The target was a PIN domain-containing protein from the DPANN group.

Target sequence: MKILLDTNFILTCTKQKIDLFSELKKEFGNTAIIIPQQVLDELNKLLIKKSLNTTEKTAAKLSLDLIKKNLVFIIDIKTKNVDLGVAKYLNSNNDESFYLATLDRNLKKRIKNQKTKFLTIRNKKRIEIQDKNY

Starting minibinder sequence: QSLLELIKKFIKETVKRLKKGVSADDIQAFLEKKFKLTEEQKQIAAYVVYYLEAQFNGKANLTIYLPEKFGVKSEALFELAKEELEALRQQ

A model of the two together, with the target as the first chain:
């Protein structure tokens, strides 16, 4: 079982002061964490975007700093469209079980991998498995 | 002994067992018991096992990012993994 993180999930955890890696370790133990290179690229682009507000830039910087301190897998999903690339990656690996950490309802609809479960954020300090249809 | 030497042992034991068809979860449990790993070392062992499983099964677009505090570069791990996979295929 592996945990795949998208950009907005990471940023939301940081903004809500959730220690993403501590919560994942608490809930799932030593389960491998995967971050697409394209997610890292999006976070870096937020640091240099001139029109972005201070809160978003701070969240991106803190998120990158947190990632650098933790053991992760990096994957290349071969497209700058993160939602499309994540869906292709998961749907091409139907023999593997994943947690997808996303808040994007449209991304969830693209997932055809029946062994994929979704993580959500409940309360400012918890990451949980999303129950179907709830 | 250094973390690099421990990683070398993880790689050798993992590739040997992958060749025998042992699951990644069973290999991880074996490493934890054999080497009496700390929690940090258990995490490293999990990443080494899953990385080697991916390489062994031809699903090789994962890279491991090792934080600077470990004093081992990911490139050194990748070269050791490549060497061991080639060595065991010739046995």
């Amino acid at each position: 079982m592996k945990i795949l993180l998208d950009t907005n999930f990471i940023l939301t955890c940081t903004k809500q002061k959730i220690d993403l890696f501590s919560e994942l370790k608490k809930e799932f133990g030593n389960t491998a964490i995967i971050i697409p290179q394209q997610v890292l690229d999006e976070l870096n682009k937020l640091l240099i975007k001139k029109s972005l507000n201070t809160t978003e830039k701070t969240a991106a910087k803190l998120s990158l700093d947190l990632i650098k301190k933790n053991l992760v897998f990096i994957i290349d999903i071969k497209t700058k469209n993160v939602d499309l690339g994540v869906a292709k990656y998961l749907n091409s690996n139907n023999d593997e079980s994943f947690y997808l950490a996303t808040l994007d309802r449209n991304l969830k609809k693209r997932i055809k991998n029946q062994k994929t479960k979704f993580l959500t954020i409940r309360n400012k300090k918890r990451i949980e498995i999303q129950d179907k249809n709830y | 002994q250094s973390l690099l030497e421990l990683i070398k042992k993880f790689i050798k034991e993992t590739v040997k067992r992958l060749k025998k068809g042992v699951s990644a979860d069973d290999i991880q449990a074996f490493l934890e018991k054999k080497f009496k790993l700390t929690e940090e070392q258990k995490q490293i062992a999990a990443y080494v096992v899953y990385y080697l499983e991916a390489q062994f099964n031809g699903k090789a677009n994962l890279t491991i990012y090792l934080p600077e505090k470990f004093g081992v570069k990911s490139e050194a791990l990748f070269e050791l993994a490549k060497e061991e996979l080639e060595a065991l295929r010739q046995q």

Every structure and binding outcome described here was a computational prediction, and none was measured experimentally.

The first step changed tyrosine 47 to valine and tyrosine 50 to phenylalanine in the binder's third helix, and predicted binding was far weaker. Tyr47 had rested against the target's Ala32, Leu71, Val72 and Phe73 and hydrogen-bonded to the backbone of Ile33 and Leu71, while Tyr50 had touched Ala32 and Phe73. The variant could not be placed reliably. Valine's short reach and missing hydroxyl were plausible causes, though the two substitutions were not separated.

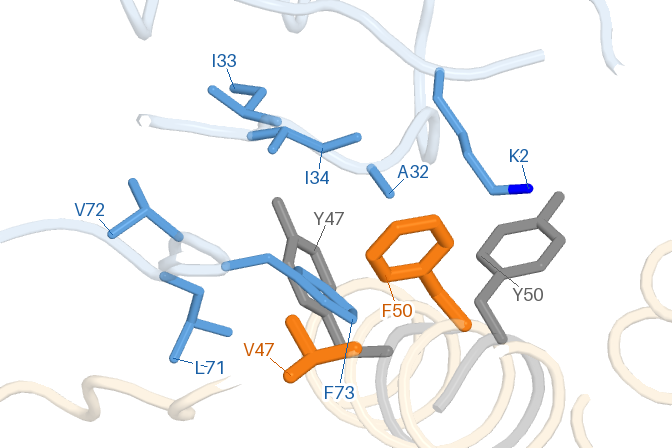
Tyrosine 47 to valine and tyrosine 50 to phenylalanine, with old side chains gray, new ones orange, and target residues including Ala32, Leu71 and Phe73 blue. Each close-up shows one of several predicted models, with close polar atoms joined by dashes; the text counts only contacts that most of the models share.

Changing glutamine 43 to leucine in the third helix and glutamate 79 to lysine in the fourth was predicted to be beneficial. Gln43 had met the target's Leu71, whereas Leu43 also reached Asn30, and position 79 made no lasting contact in either form. A nonpolar neighbor may have suited Leu71, but either substitution could have contributed. This variant became the parent sequence, which was replaced only when a step improved on it.

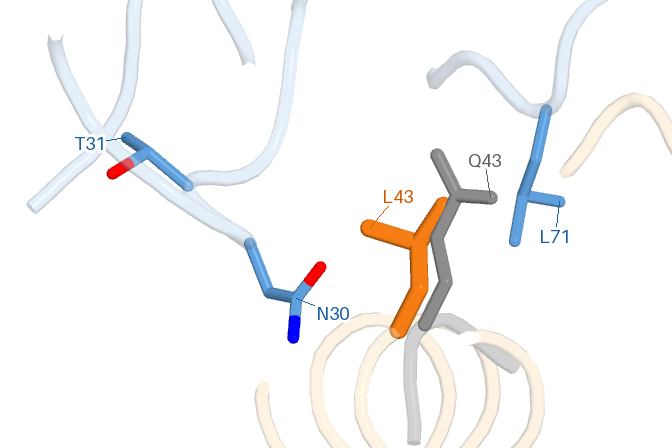
Glutamine 43 to leucine, beside target Asn30, Thr31 and Leu71.

Next came tyrosine 51 to arginine in the third helix and phenylalanine 70 to glutamine in a loop, a pair predicted to destabilize the complex greatly. Tyr51 had leaned on the target's Phe73, and Phe70 had grazed its Leu71. No dependable arrangement emerged, perhaps because polar side chains covered these hydrophobic residues poorly.

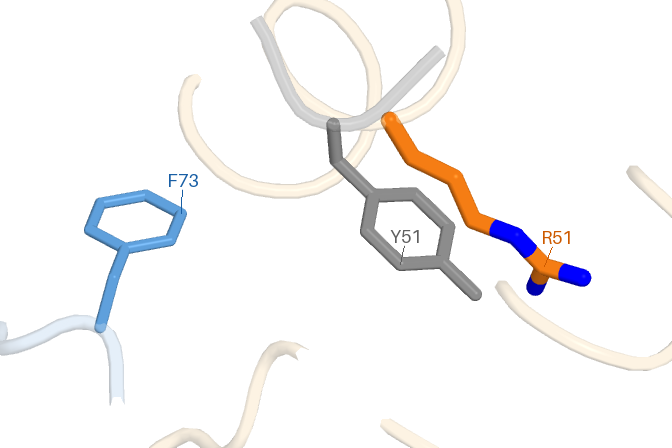
Tyrosine 51 to arginine, beside target Phe73.

With isoleucine 64 to leucine in the binder's strand and leucine 66 to isoleucine in the following loop, the design was expected to be a stronger binder. The two positions kept their respective target partners, Phe73 and Leu71. Elsewhere, the binder's Phe70 settled against Leu71, and its Thr63 lost a hydrogen bond to the backbone of target Ile74. Altered branching may have improved the fit while preserving hydrophobic character. Both substitutions joined the parent sequence.

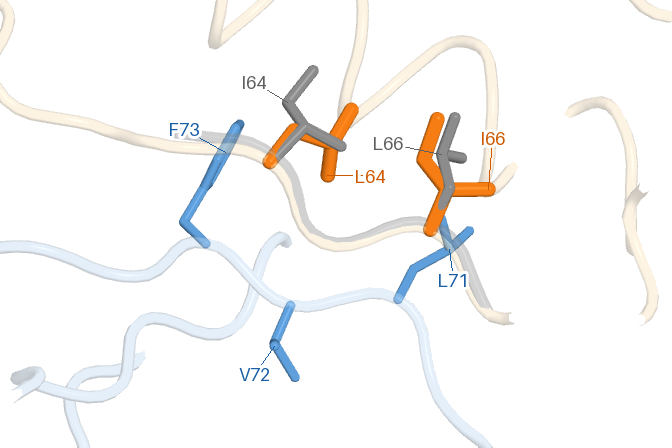
Isoleucine 64 to leucine and leucine 66 to isoleucine, with target Leu71, Val72 and Phe73.

Tyrosine 65 to isoleucine in the strand, together with phenylalanine 70 to leucine, made predicted binding much weaker. Ile65 kept the backbone pairing with the target's Val72 and reached Ile74, but lost tyrosine's packing against Lys68 and its hydrogen bond to that residue's backbone. Leu70 still met target Leu71, so the visible losses were at position 65, although this step alone could not assign the blame.

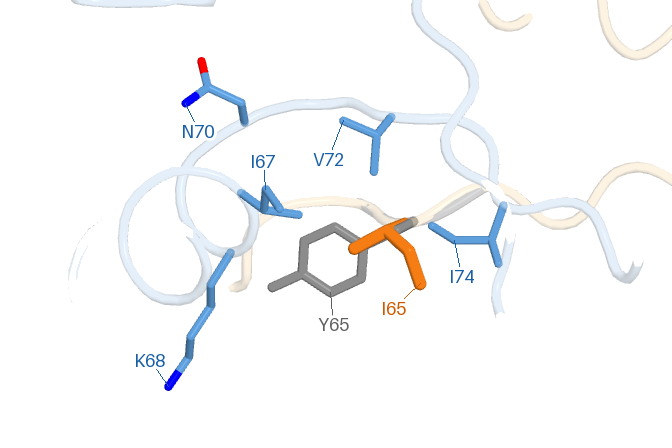
Tyrosine 65 to isoleucine, near target Lys68, Val72 and Ile74.

Reverting leucine 43 to glutamine and leucine 64 to isoleucine was predicted to be neutral. Gln43 only brushed the target's Asn30 and Leu71, while Ile64 stayed on Phe73. Target Ile74 regained its hydrogen bond from the binder's Thr63 and picked up contact with Tyr65, possibly offsetting the looser packing. Neither leucine therefore seemed essential, but the parent sequence kept both.

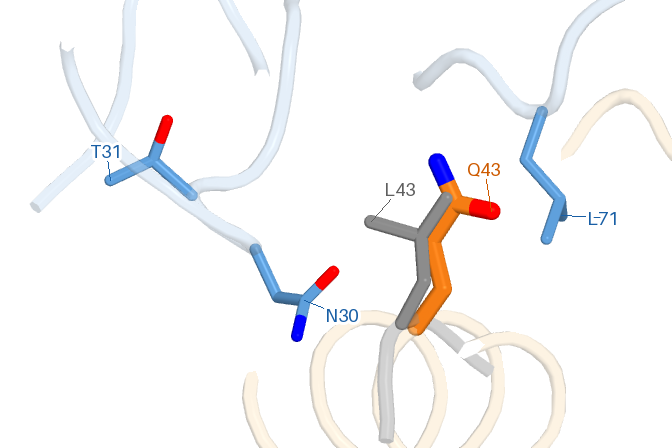
Leucine 43 to glutamine, beside target Asn30, Thr31 and Leu71.

At the same positions, leucine 43 to valine and leucine 64 to glutamate were predicted to be strongly deleterious. The leucines had covered the target's Asn30, Leu71 and Phe73, and without them the binding geometry was uncertain. Burying a charge beside Phe73 was probably costly, and the shorter valine may have added to the loss.

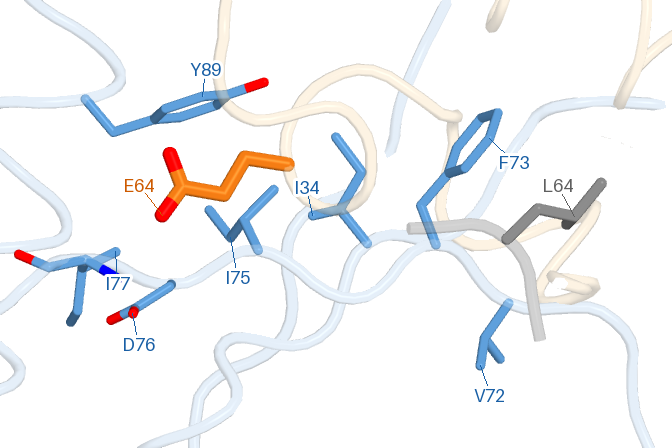
Leucine 64 to glutamate, laid onto the earlier design's pose, near target Val72, Phe73 and Ile75.

Glutamine 28 to aspartate in the second helix, with phenylalanine 70 to histidine, gave what was expected to be a weaker binder. Position 28 lost a faint contact with the target's Asn30, and the more polar His70 only skimmed Leu71. The binder's Tyr50 and Leu62 also slipped off target Ala32 and Ile75. A new hydrogen bond from binder Lys59 to target Asn93 apparently did not repay the lost packing.

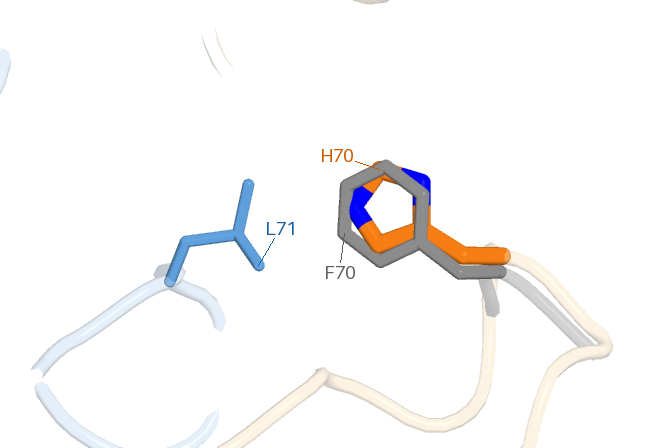
Phenylalanine 70 to histidine, beside target Leu71.

The next step combined tyrosine 47 to aspartate with leucine 62 to arginine, in the loop before the strand, and predicted binding was far weaker. Leu62 had lain against the target's Phe73 and Ile75, while Tyr47 had bridged the segments around Ala32 and Leu71. No convincing complex formed, plausibly because both substitutions brought charge to largely nonpolar surfaces.

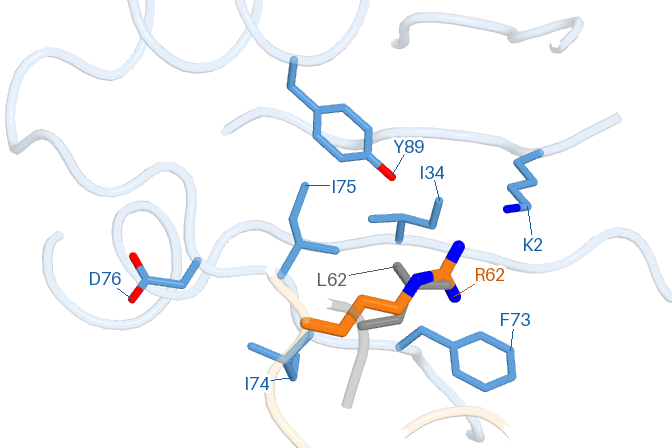
Leucine 62 to arginine, near target Phe73, Ile75 and Tyr89.

On its own, tyrosine 65 to isoleucine was predicted to destabilize the complex. Both interactions with the target's Lys68 again disappeared, and neither contact with Ile74 nor a new hydrogen bond from binder Asp25 to the backbone of target Met1 compensated. The tyrosine side chain thus seemed to matter beyond strand pairing. The loss was smaller than when Leu70 accompanied it, suggesting that replacing Phe70 had carried its own cost.

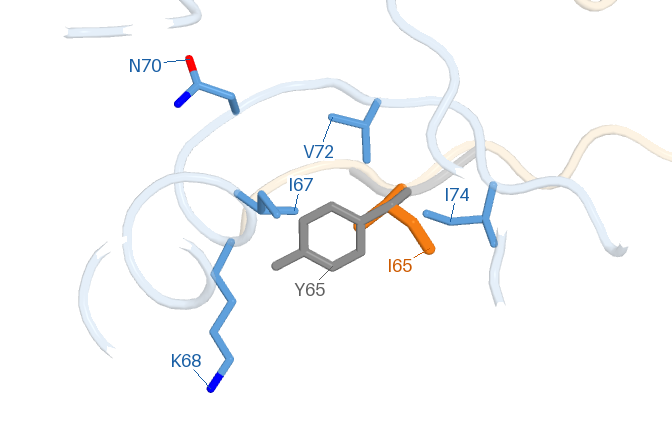
Tyrosine 65 to isoleucine, with target Ile67, Lys68, Val72 and Ile74.

Lysine 42 to glutamine and tyrosine 47 to lysine, both in the third helix, were predicted to be highly deleterious. Lys42 had scarcely reached the target's Asn30, so the missing Tyr47 ring and hydroxyl were the likelier cause, although there was no trustworthy structure to inspect.

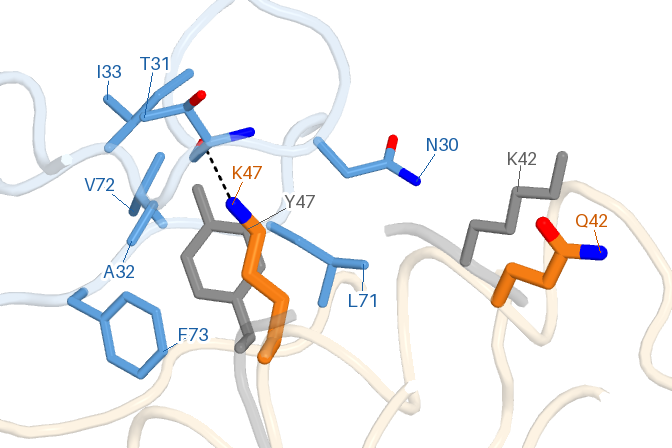
Tyrosine 47 to lysine and lysine 42 to glutamine, near target Asn30, Ala32, Leu71 and Phe73.

After glutamate 39 to tyrosine in the third helix and phenylalanine 70 to glutamine, the design was expected to be a much weaker binder. Glu39 had lightly touched the target's Lys25 and Asn30, and Phe70 had covered Leu71. Like the earlier variant carrying Gln70, this one found no secure position, casting suspicion on that glutamine without isolating it.

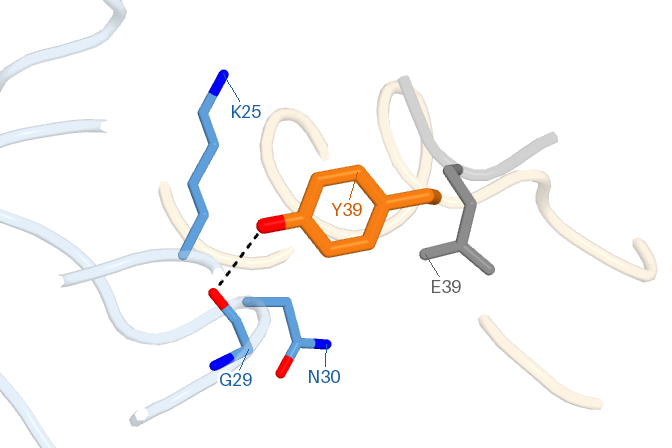
Glutamate 39 to tyrosine, near target Lys25, Gly29 and Asn30.

A single substitution in the third helix, alanine 46 to methionine, was predicted to stabilize the complex. Alanine had contacted only the target's Asn30, while methionine extended to Thr31 as well. Its long, flexible side chain probably filled space that a methyl group left open. Met46 entered the parent sequence.

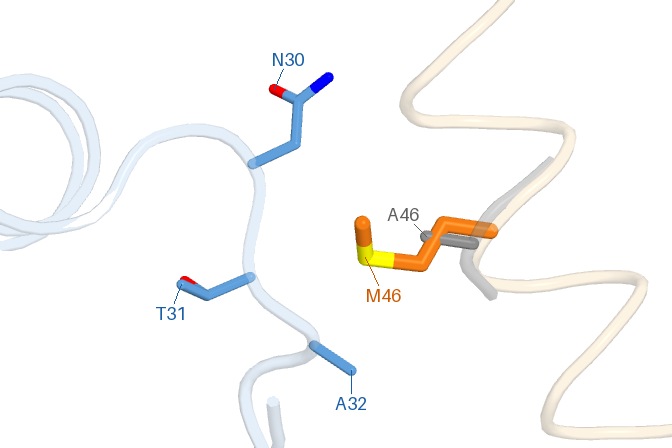
Alanine 46 to methionine, beside target Asn30, Thr31 and Ala32.

Further along that helix, tyrosine 50 to leucine and tyrosine 51 to proline left predicted binding far weaker. In the parent sequence, Tyr50 had hydrogen-bonded to the backbone of target Met1 and pressed against Lys2, Ala32 and Phe73, with Tyr51 also on Phe73. The variant's placement was unresolved. Losing both rings could have explained this, and proline may also have distorted the helix.

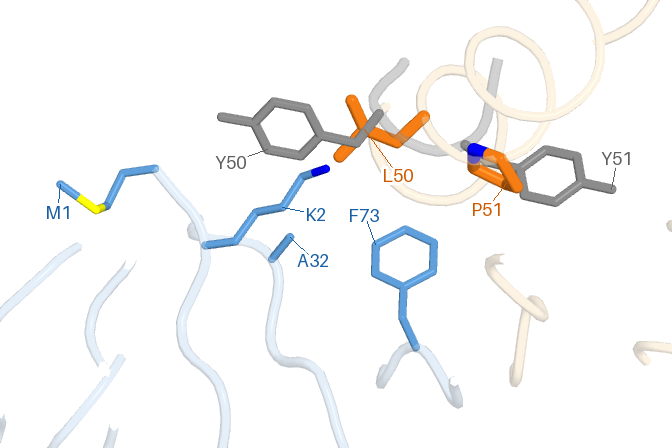
Tyrosine 50 to leucine and tyrosine 51 to proline, with target Met1, Lys2, Ala32 and Phe73.

Isoleucine 44 to aspartate, also in the third helix, was predicted to be severely deleterious. Ile44 had made only glancing contact with the target's Leu71, too little to explain why no clear binding mode remained. The isoleucine may instead have supported the binder's own fold.

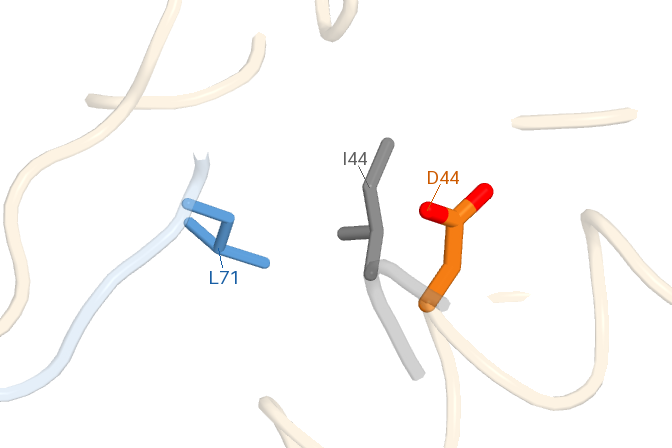
Isoleucine 44 to aspartate, near target Leu71.

With lysine 42 to serine and methionine 46 to histidine, predicted binding was weaker. Position 42 stayed at the fringe of the target's Asn30. His46 kept methionine's partners, added target Ala32 and hydrogen-bonded to the Asn30 backbone, so the contacts did not explain the decline. One possibility was the cost of stripping water from a polar ring.

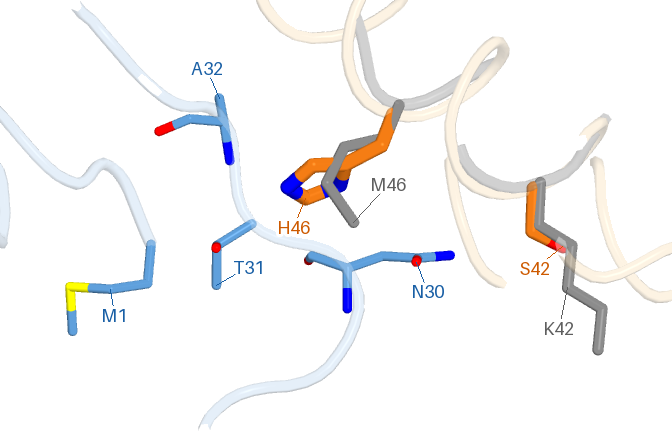
Methionine 46 to histidine and lysine 42 to serine, near target Asn30, Thr31 and Ala32.

Threonine 63 to valine in the strand, paired with isoleucine 66 to glutamate, was predicted to destabilize the complex sharply. Val63 kept its backbone pairing with the target's Ile74 and added packing there. Glu66 abandoned target Leu71 for a salt bridge with Lys68. The binder's Tyr65 gained contact with target Ile67 and Ile74 but lost its hydrogen bond to Lys68, and binder Pro67 left target Lys69 and Asn70. The charge pair seemed a poor exchange for a well-seated loop.

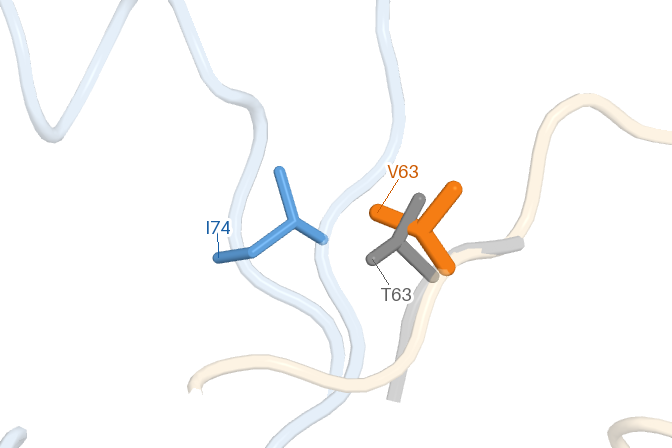
Threonine 63 to valine, beside target Ile74.

In that same loop, proline 67 to glutamate produced what was expected to be a far weaker binder. Proline had nestled against the target's Lys69, Asn70 and Leu71, whereas glutamate found no stable partner. Although binder Leu64 gained contact with Leu71, the hydrogen bonds to target Met1 and Lys68 vanished, as did the salt bridge from binder Lys59 to target Glu96. Proline's rigid ring had probably both supplied packing and held the loop in shape.

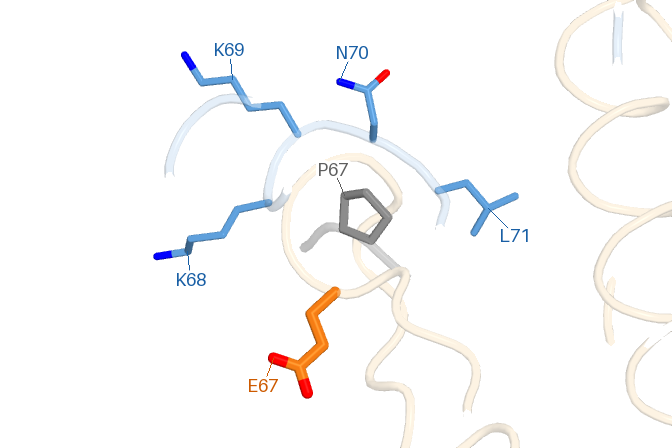
Proline 67 to glutamate, near target Lys69, Asn70 and Leu71.

The best design overall carried glutamine 43 to leucine, alanine 46 to methionine, isoleucine 64 to leucine, leucine 66 to isoleucine and glutamate 79 to lysine. Its predicted binding was far stronger than the starting design's, and its interface was modelled with confidence.

Final sequence: QSLLELIKKFIKETVKRLKKGVSADDIQAFLEKKFKLTEEQKLIAMYVVYYLEAQFNGKANLTLYIPEKFGVKSEALFKLAKEELEALRQQ

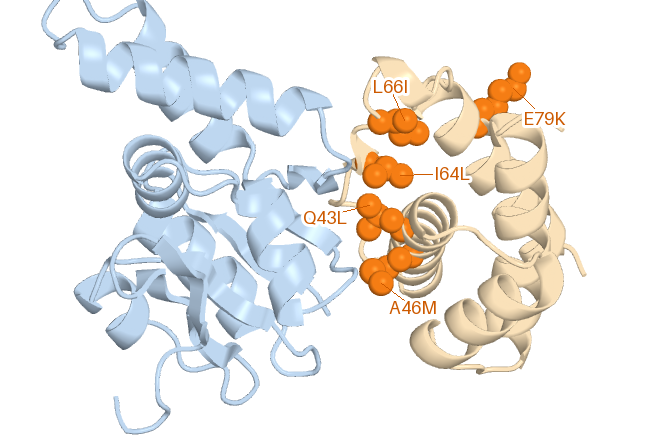
The whole final complex, with the target pale blue, the binder pale orange, and side chains that differ from the start as orange spheres.

Taken together, the predictions favored a binder that covered the target's Leu71 and Phe73 with hydrophobic and aromatic side chains. On the binder's third helix, that meant tyrosines at 47, 50 and 51, the first two also hydrogen-bonding to target backbone, although each was replaced only alongside another substitution. Methionine was favored at 46, reaching target Asn30 and Thr31, and isoleucine over aspartate at 44, while 43 appeared to accept leucine or glutamine.

Around the binder's strand, which paired with target Val72 and Ile74, the predictions favored aliphatic residues at 62, 64 and 66 and phenylalanine at 70. Tyr65 and Pro67 had the most direct support, since replacing either alone weakened predicted binding. Charge appeared at home where binder Lys59 met target Asp95 and Glu96. The changes to avoid were putting charged or polar groups into the hydrophobic patch, removing its aromatic rings, and trading close packing for an extra hydrogen bond or salt bridge.